The target is a bacterial phosphoribosyl transferase.

Target sequence: MLFRNRSDAGRLLAGALEDYKDQPDVLVLALPRGGVPVAYEVARALNVPLDIFLVRKLGVPGHEEVAMGAIASGGIRLLNDDLVRQLNISREAIESVAAREEQELERRERLYHGDKPAPNVRGRSVIVVDDGLATGSTMKVALAALREQQPAKLIVAVPVAPPDTCESLRQDADDVLCAVTPEPFMAVGAWYQSFEQTTDDEVRDLIQRAA

Starting minibinder: MSKDEKFIEALQPWIDPDAEDEDDDLTDEERRQRAYRLVLFIMRRMGLEPSEAAKAMLRKILGL

Computed backbone of the complex, before any changes:
Amino acid sequence: MLFRNRSDAGRLLAGALEDYKDQPDVLVLALPRGGVPVAYEVARALNVPLDIFLVRKLGVPGHEEVAMGAIASGGIRLLNDDLVRQLNISREAIESVAAREEQELERRERLYHGDKPAPNVRGRSVIVVDDGLATGSTMKVALAALREQQPAKLIVAVPVAPPDTCESLRQDADDVLCAVTPEPFMAVGAWYQSFEQTTDDEVRDLIQRAA
Amino acid sequence: MSKDEKFIEALQPWIDPDAEDEDDDLTDEERRQRAYRLVLFIMRRMGLEPSEAAKAMLRKILGL
Repeated sequence: MLFRNRSDAGRLLAGALEDYKDQPDVLVLALPRGGVPVAYEVARALNVPLDIFLVRKLGVPGHEEVAMGAIASGGIRLLNDDLVRQLNISREAIESVAAREEQELERRERLYHGDKPAPNVRGRSVIVVDDGLATGSTMKVALAALREQQPAKLIVAVPVAPPDTCESLRQDADDVLCAVTPEPFMAVGAWYQSFEQTTDDEVRDLIQRAA
Repeated sequence: MSKDEKFIEALQPWIDPDAEDEDDDLTDEERRQRAYRLVLFIMRRMGLEPSEAAKAMLRKILGL
């Protein structure tokens, strides 16, 4: 058992990121919900801003297990044009799925930090934080979405992930920090003594405290 | 790494084998098999004949 809880994991992770301390171009982005307590401790220790980054996948109609794209904070929309073309997915079907997912994304944005605008990542060193990675699929989608906004550098930082996942992410980010890379991995929660679901109230509280 | 394997690797973030369609009554296994066939179909339409290595990668991603 490696970490007491997400806050403890975040404090350990921050120690490995001290080169980013007090850097004016650095921004910490949390993948909610579980990433927020980890990212809070990182941002606090480094004395840099904290925000959230929401990503929602756009499922292929009738085949939700495959995404034809994603939407993310800041009005970002990604489409896999080859997939859309090969499956003859109509513009109307795409807009229908996107509209539904955009409504849910907007609801979560307001829930977590009201009318606060999406973070400006252009030209910044962005540290993207989660509580751990299994396949890394959500992190990879988040990185693809963030690339659209032209950050200067994308850094992945997580307390725990499989070695293969960490190595794979080097194709998507400029730097990857996985504090612990166990084999066998099992699941993210297996590496925490306390891993209760992070609540919406906790997310709001932490984001407000970091402001 | 071959072109078909690179395609599977690039597609991996966009596959969610546990996503559910509210209008179907398929089992998890049936959804995973449907996703497997869909990805192979897309690859063939793109002119990427899937190798056995690529198929094995896809099965692993889907938990098959």

Every structure here, and every verdict on whether binding rises, falls or holds, is computed rather than measured.

## Ala19, Ile42 and Arg45

What does Ala19→His/Ile42→Gly/Arg45→Leu do to the binder? It is predicted to impair binding severely. In the starting design, Ala19 rests against the target's Glu64, while on the binder's second helix Ile42 meets target Leu83, Gln86 and Leu87, and Arg45 hydrogen-bonds to the Gln86 backbone. The mutant cannot be placed reliably. Lost packing and a lost hydrogen bond are both plausible causes.

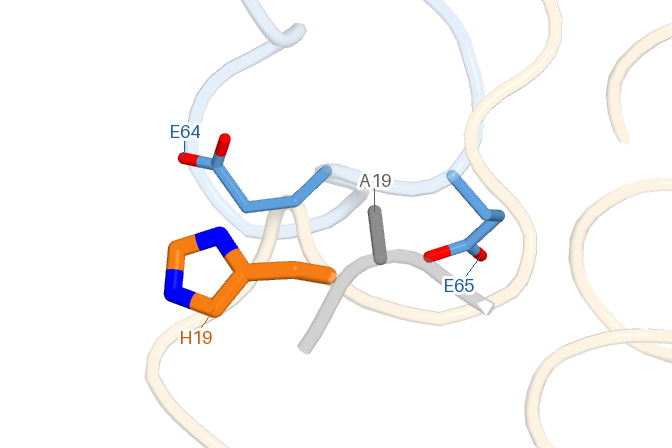
Ala19→His overlaid on the parent's pose, with the old side chain gray, the new one orange, and target Glu64 and Glu65 blue. Here and below, any dashes link polar atoms that lie close in one sampled model; only those that persist from model to model count as bonds in the text.

## Ala35

How does the binder respond to Ala35→Lys? This replacement is predicted to diminish binding sharply. Ala35, on the second helix, lies against target Glu65, so a positive charge might seem attractive. Yet no convincing complex emerges, suggesting too little room for a long side chain.

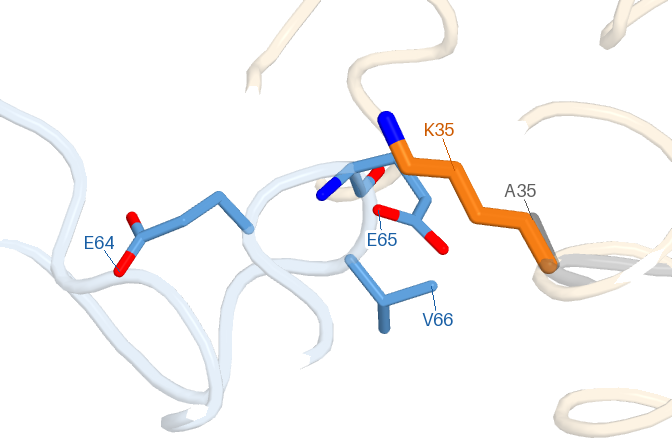
Ala35→Lys overlaid on the parent's pose, beside target Glu64, Glu65 and Val66.

## Arg34 and Ile42

What about two small polar residues, Arg34→Thr/Ile42→Ser? Together they are predicted to impair binding greatly, leaving the binder's position uncertain. Arg34 forms a salt bridge with target Glu65, leans on His63 and hydrogen-bonds to the Gly62 backbone. Threonine lacks that reach and charge, and serine probably offers little to the target leucines around position 42.

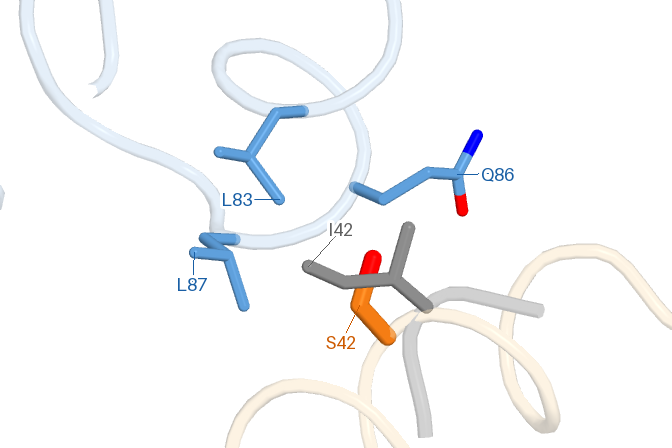
Ile42→Ser with target Leu83, Gln86 and Leu87.

## Ile42

What happens when Ile42→Val removes a single carbon? The change is predicted to improve binding, and this mutant becomes the parent sequence. Valine keeps isoleucine's contacts with target Leu83, Gln86 and Leu87, and the binder's Leu11 now reaches Leu83 too. A smaller side chain that remains hydrophobic may let the surrounding surfaces settle closer together.

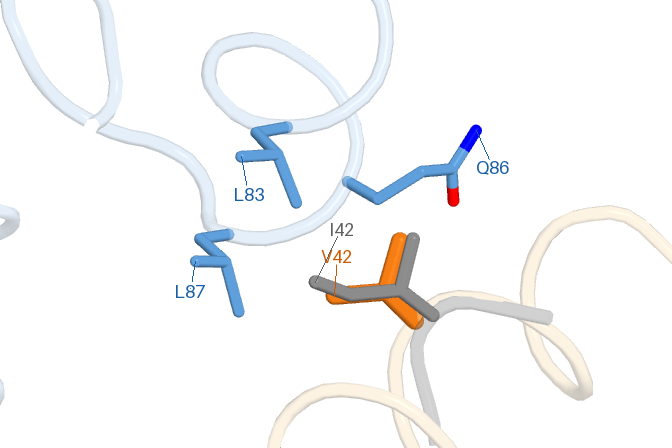
Ile42→Val with target Leu83, Gln86 and Leu87.

## Asp21 and Leu38

How does Asp21→Phe/Leu38→Pro compare with the new parent sequence? It is predicted to diminish binding. The loop residue Asp21 sits near the like-charged target Glu64, whereas phenylalanine finds no lasting partner. Leu38 nestles against target His63, Val66 and Leu87, but proline touches Glu65 instead.

The binder shifts: its Leu11 moves from target Leu83 to Val66, and its Gln12 and Pro13 lose hydrogen bonds to target Lys140 and Ser137. Proline may distort the second helix, though its effect is not isolated.

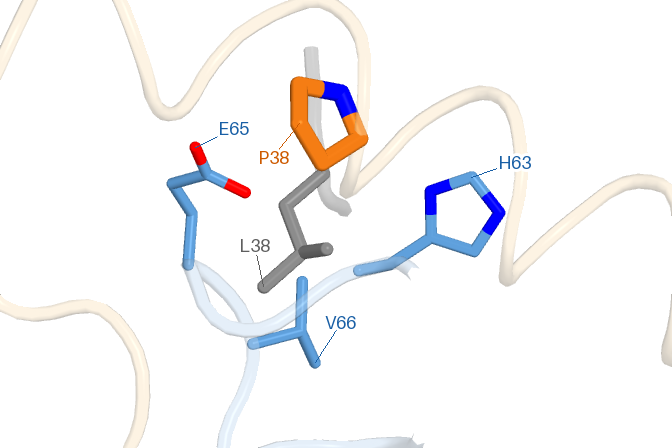
Leu38→Pro with the old binder overlaid on the new pose, near target His63, Glu65 and Val66.

## Trp14 and Phe41

What follows from exchanging two aromatics in Trp14→Ser/Phe41→Val? The pair is predicted to impair binding heavily, and no dependable pose is found. Trp14, on the first helix, spreads across target Ala67, Gly69, Ala70, Leu78 and Val141, while Phe41 touches target Leu87. Serine cannot cover tryptophan's broad nonpolar patch, which is probably the greater loss.

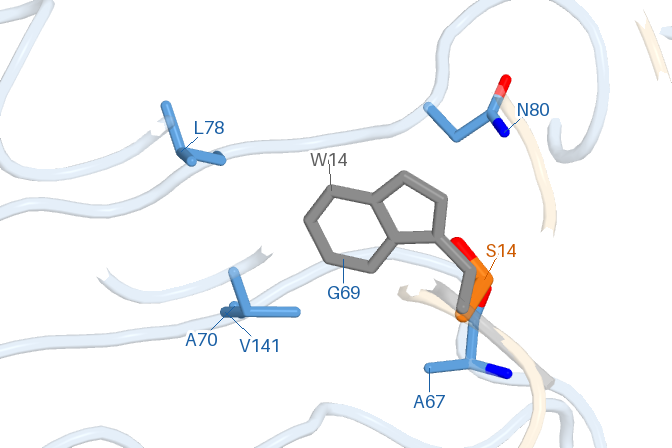
Trp14→Ser among target Ala67, Gly69, Ala70, Leu78, Asn80 and Val141.

## Glu9, Arg34 and Arg45

Where does removing three charges with Glu9→Leu/Arg34→Tyr/Arg45→Ser lead? It is predicted to diminish binding drastically. Glu9 only grazes target Gln171, but Arg34 pairs with target Glu65, and the arginines hydrogen-bond to the target backbone at Gly62 and Gln86. Losing these polar links could explain why the mutant has no well-defined placement.

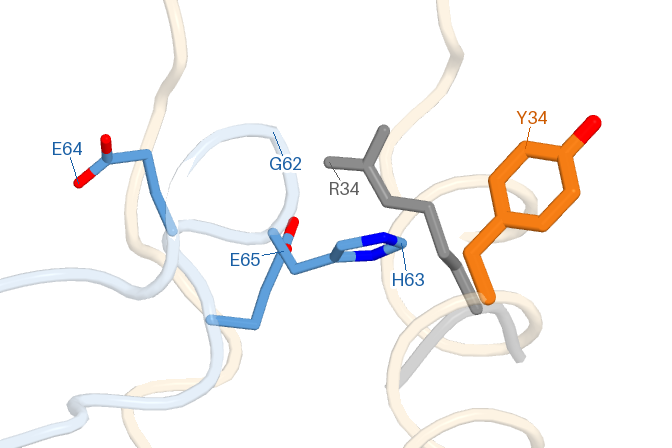
Arg34→Tyr beside target Gly62, His63, Glu64 and Glu65.

## Pro13, Ala35 and Leu38

How does the added bulk of Pro13→Leu/Ala35→Leu/Leu38→Phe fare? It is predicted to impair binding severely, with no trustworthy complex to inspect. In the parent sequence, Pro13 rests on target Lys140, and its backbone hydrogen-bonds to Lys57 and Ser137. The binder's Ala35 and Leu38 already touch the target too, so crowding is a reasonable guess, consistent with lysine at position 35.

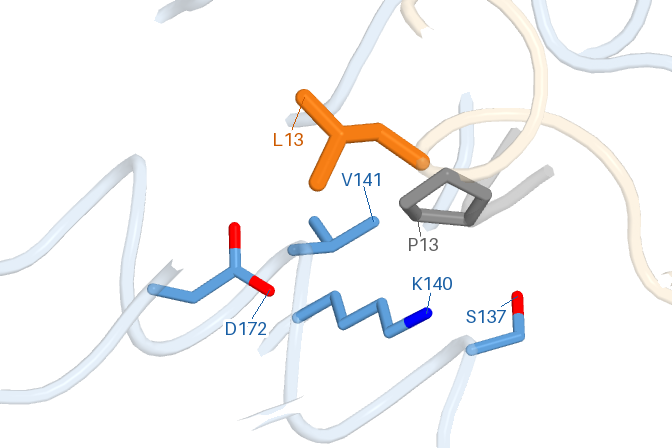
Pro13→Leu with target Ser137, Lys140, Val141 and Asp172.

## Ile8, Asp21 and Phe41

What is the effect of Ile8→Val/Asp21→Ser/Phe41→Glu? The trio is predicted to boost binding, and all three join the parent sequence. Position 8 has no stable target contact before or after, and Glu41 gives up phenylalanine's contact with target Leu87. Meanwhile, the binder's Arg31 takes over from Ala35 against target Glu65.

Ser21 only brushes target Glu64 and may help by relieving repulsion between negative charges. Phenylalanine removed that charge too, but the accompanying Pro38 could have masked any benefit. No single replacement can take the credit.

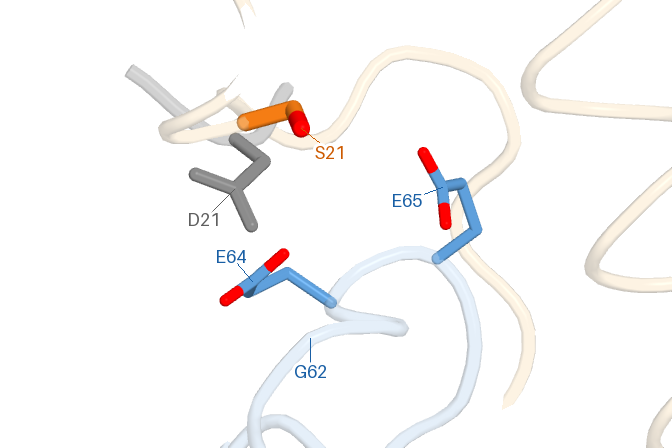
Asp21→Ser near target Gly62, Glu64 and Glu65.

## Pro13, Trp14 and Val42

What comes of Pro13→Ser/Trp14→Leu/Val42→Phe? This combination is predicted to diminish binding greatly, and its pose is unresolved. Serine lacks the rigid ring that meets target Lys140, leucine is small for the patch around target Ala67, and phenylalanine may overfill the space by target Leu83 and Leu87. Any of these could contribute.

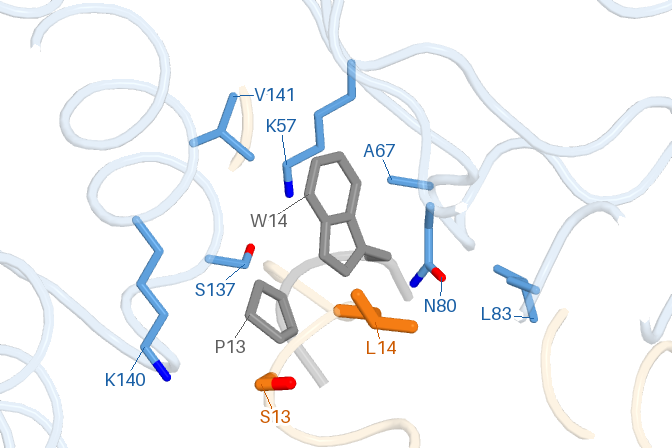
Trp14→Leu/Pro13→Ser with target Lys57, Ala67, Asn80, Leu83, Ser137, Lys140 and Val141.

## Arg37 and Met57

What about Arg37→Glu/Met57→Arg, on the second and third helices? These replacements are predicted to improve binding, and both are carried forward. Neither position holds a lasting contact with the target before or after. Elsewhere, the binder's Arg34 loses its hydrogen bond to target Gly62, and Leu38 leaves target Val66. The contacts do not explain the gain.

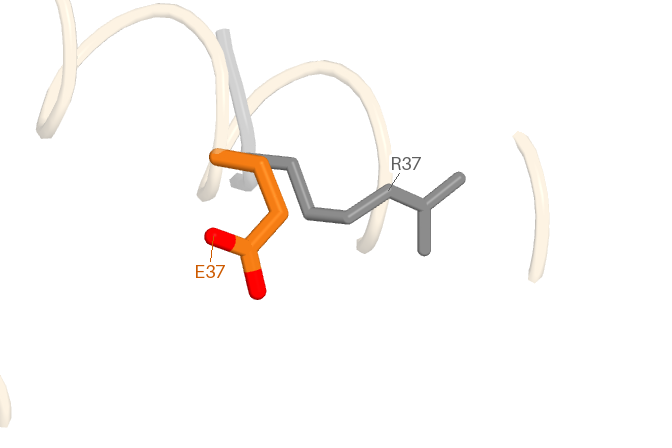
Arg37→Glu, with no target residue near enough to draw.

## Leu38, Val42 and Arg45

How does the second helix take Leu38→Asn/Val42→Glu/Arg45→Thr? The set is predicted to impair binding strongly, yielding no credible pose. Leu38 and Val42 both lie against target Leu87, where polar or charged groups would probably shed water without compensation. Threonine may also fall short of the target Gln86 backbone that Arg45 reaches.

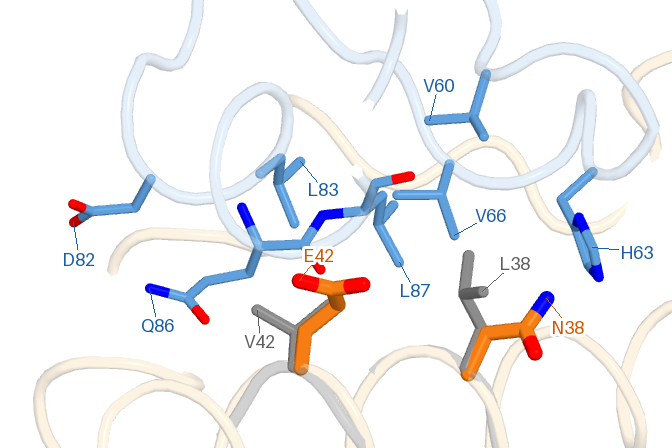
Val42→Glu/Leu38→Asn overlaid on the parent's pose, with target Val60, His63, Val66, Asp82, Leu83, Gln86 and Leu87.

## Trp14 and Glu41

Which way does Trp14→Phe/Glu41→Arg move things? It is predicted to diminish binding. Phe14 preserves the backbone hydrogen bond to target Ala67 and still touches Ala67, Gly69 and Val141, but no longer reaches Ala70 or Leu78. Position 41 has no regular partner with either charge, so the smaller ring is the likelier cause.

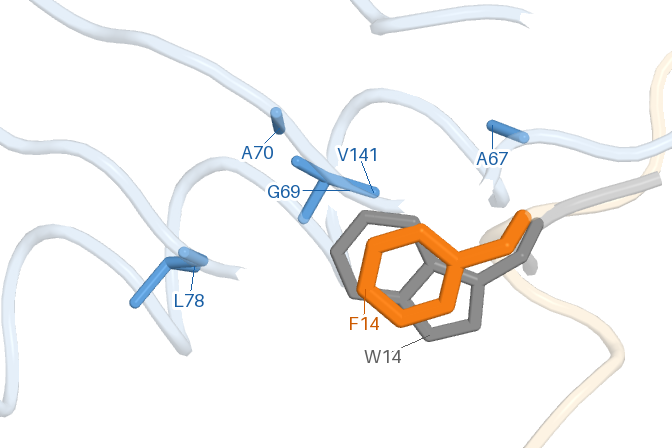
Trp14→Phe among target Ala67, Gly69, Ala70, Leu78 and Val141.

## Pro13, Trp14 and Arg45

And what of Pro13→Ala/Trp14→Phe/Arg45→Asn? These replacements are predicted to impair binding by a wide margin. Ala13 touches target Lys140 and Val141 but loses proline's backbone hydrogen bonds. Phe14 covers only target Ala67 and Gly69, and Asn45 scarcely reaches target Gln86. New hydrogen bonds from the binder's Gln12 and Ile15 to target Ser168 and Ser137 apparently cannot compensate.

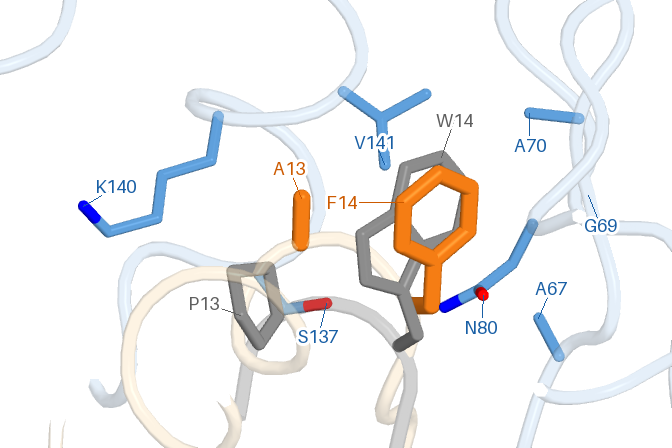
Trp14→Phe/Pro13→Ala with target Ala67, Gly69, Ala70, Asn80, Ser137, Lys140 and Val141.

## Pro17, Glu20 and Leu38

What does Pro17→Ile/Glu20→Ser/Leu38→Phe bring? It is predicted to diminish binding steeply. In the loop, Ile17 loses proline's faint contact with target Glu65, while position 20 still skims target Glu64. Phe38 adds target Val60 and Val66 to leucine's His63 and Leu87. However, the binder's Arg34 stops resting on target His63, and Val42 and Arg45 no longer pack against Gln86. The ring may displace its neighbors, or the loop may miss proline's stiffness.

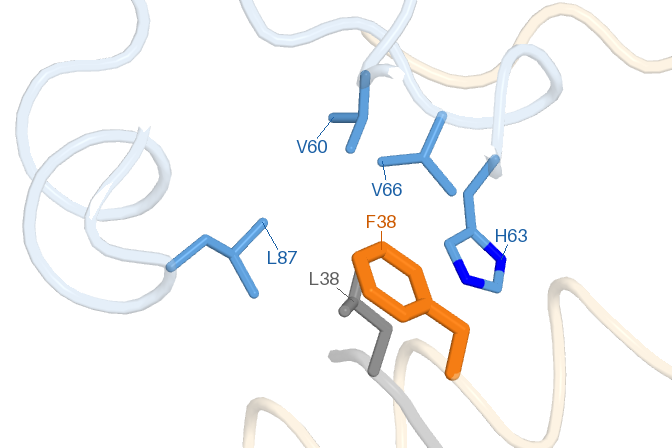
Leu38→Phe with target Val60, His63, Val66 and Leu87.

## Asp16, Leu38 and Val39

How does Asp16→Val/Leu38→Val/Val39→Ile turn out? It is predicted to impair binding severely, with no reliable bound arrangement. Asp16 makes a backbone-to-backbone hydrogen bond with target Glu65, which valine might disturb by reshaping the loop. Val38 may be too short for target His63 and Leu87, while the original Val39 hardly meets target Val66.

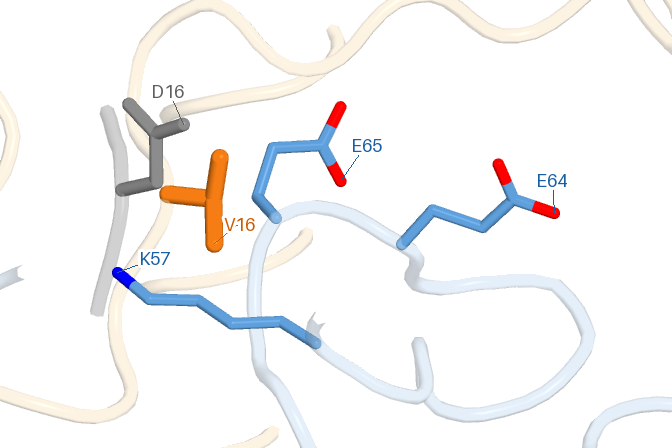
Asp16→Val near target Lys57, Glu64 and Glu65.

## Gln12

What does Gln12→Val do on its own? This first-helix replacement is predicted to diminish binding. Glutamine's hydrogen bond to target Lys140 gives way to packing against Thr135 and Lys140, plus a backbone hydrogen bond to Ser137. The binder's Trp14 and Ile15 gain contacts too, so the original polar link seems worth more than these additions.

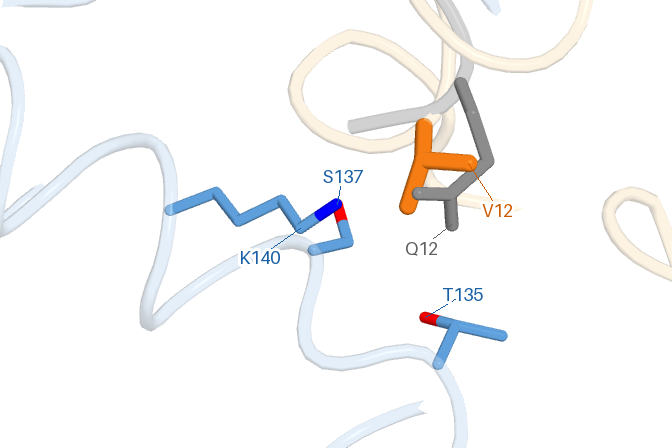
Gln12→Val with target Thr135, Ser137 and Lys140.

## What this target wants

The best design carries Ile8→Val/Asp21→Ser/Arg37→Glu/Phe41→Glu/Ile42→Val/Met57→Arg, which together are predicted to boost binding greatly over the start.

Final sequence: MSKDEKFVEALQPWIDPDAESEDDDLTDEERRQRAYELVLEVMRRMGLEPSEAAKARLRKILGL

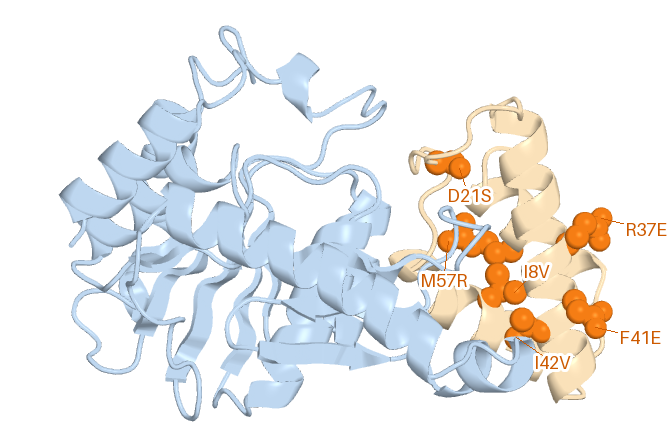
The final complex, with the target pale blue, the binder pale orange and side chains that differ from the start as orange spheres.

The predictions favor tryptophan at binder position 14, spanning the target's nonpolar patch that includes Ala67, Leu78 and Val141. Beside it, they favor a polar Gln12 and a compact Pro13 facing target Lys140. On the second helix, moderate hydrophobic side chains fit best: Leu38 against target His63 and Leu87, and Val42 against Leu83, Gln86 and Leu87. The binder's long Arg45 and Met46 complete the contact around target Gln86.

Near the target's acidic Glu64 and Glu65, the favored design offers a neutral Ser21, a salt bridge from Arg31 and a backbone hydrogen bond from Asp16, with Arg34 resting on target His63.

The predictions argue against bulk at position 35 and valine at 12. They also disfavor smaller residues at 14, shortening Arg34 or Arg45, replacing Leu38, and glycine, polar or aromatic residues at 42, though these lessons are less certain because the replacements came in combination.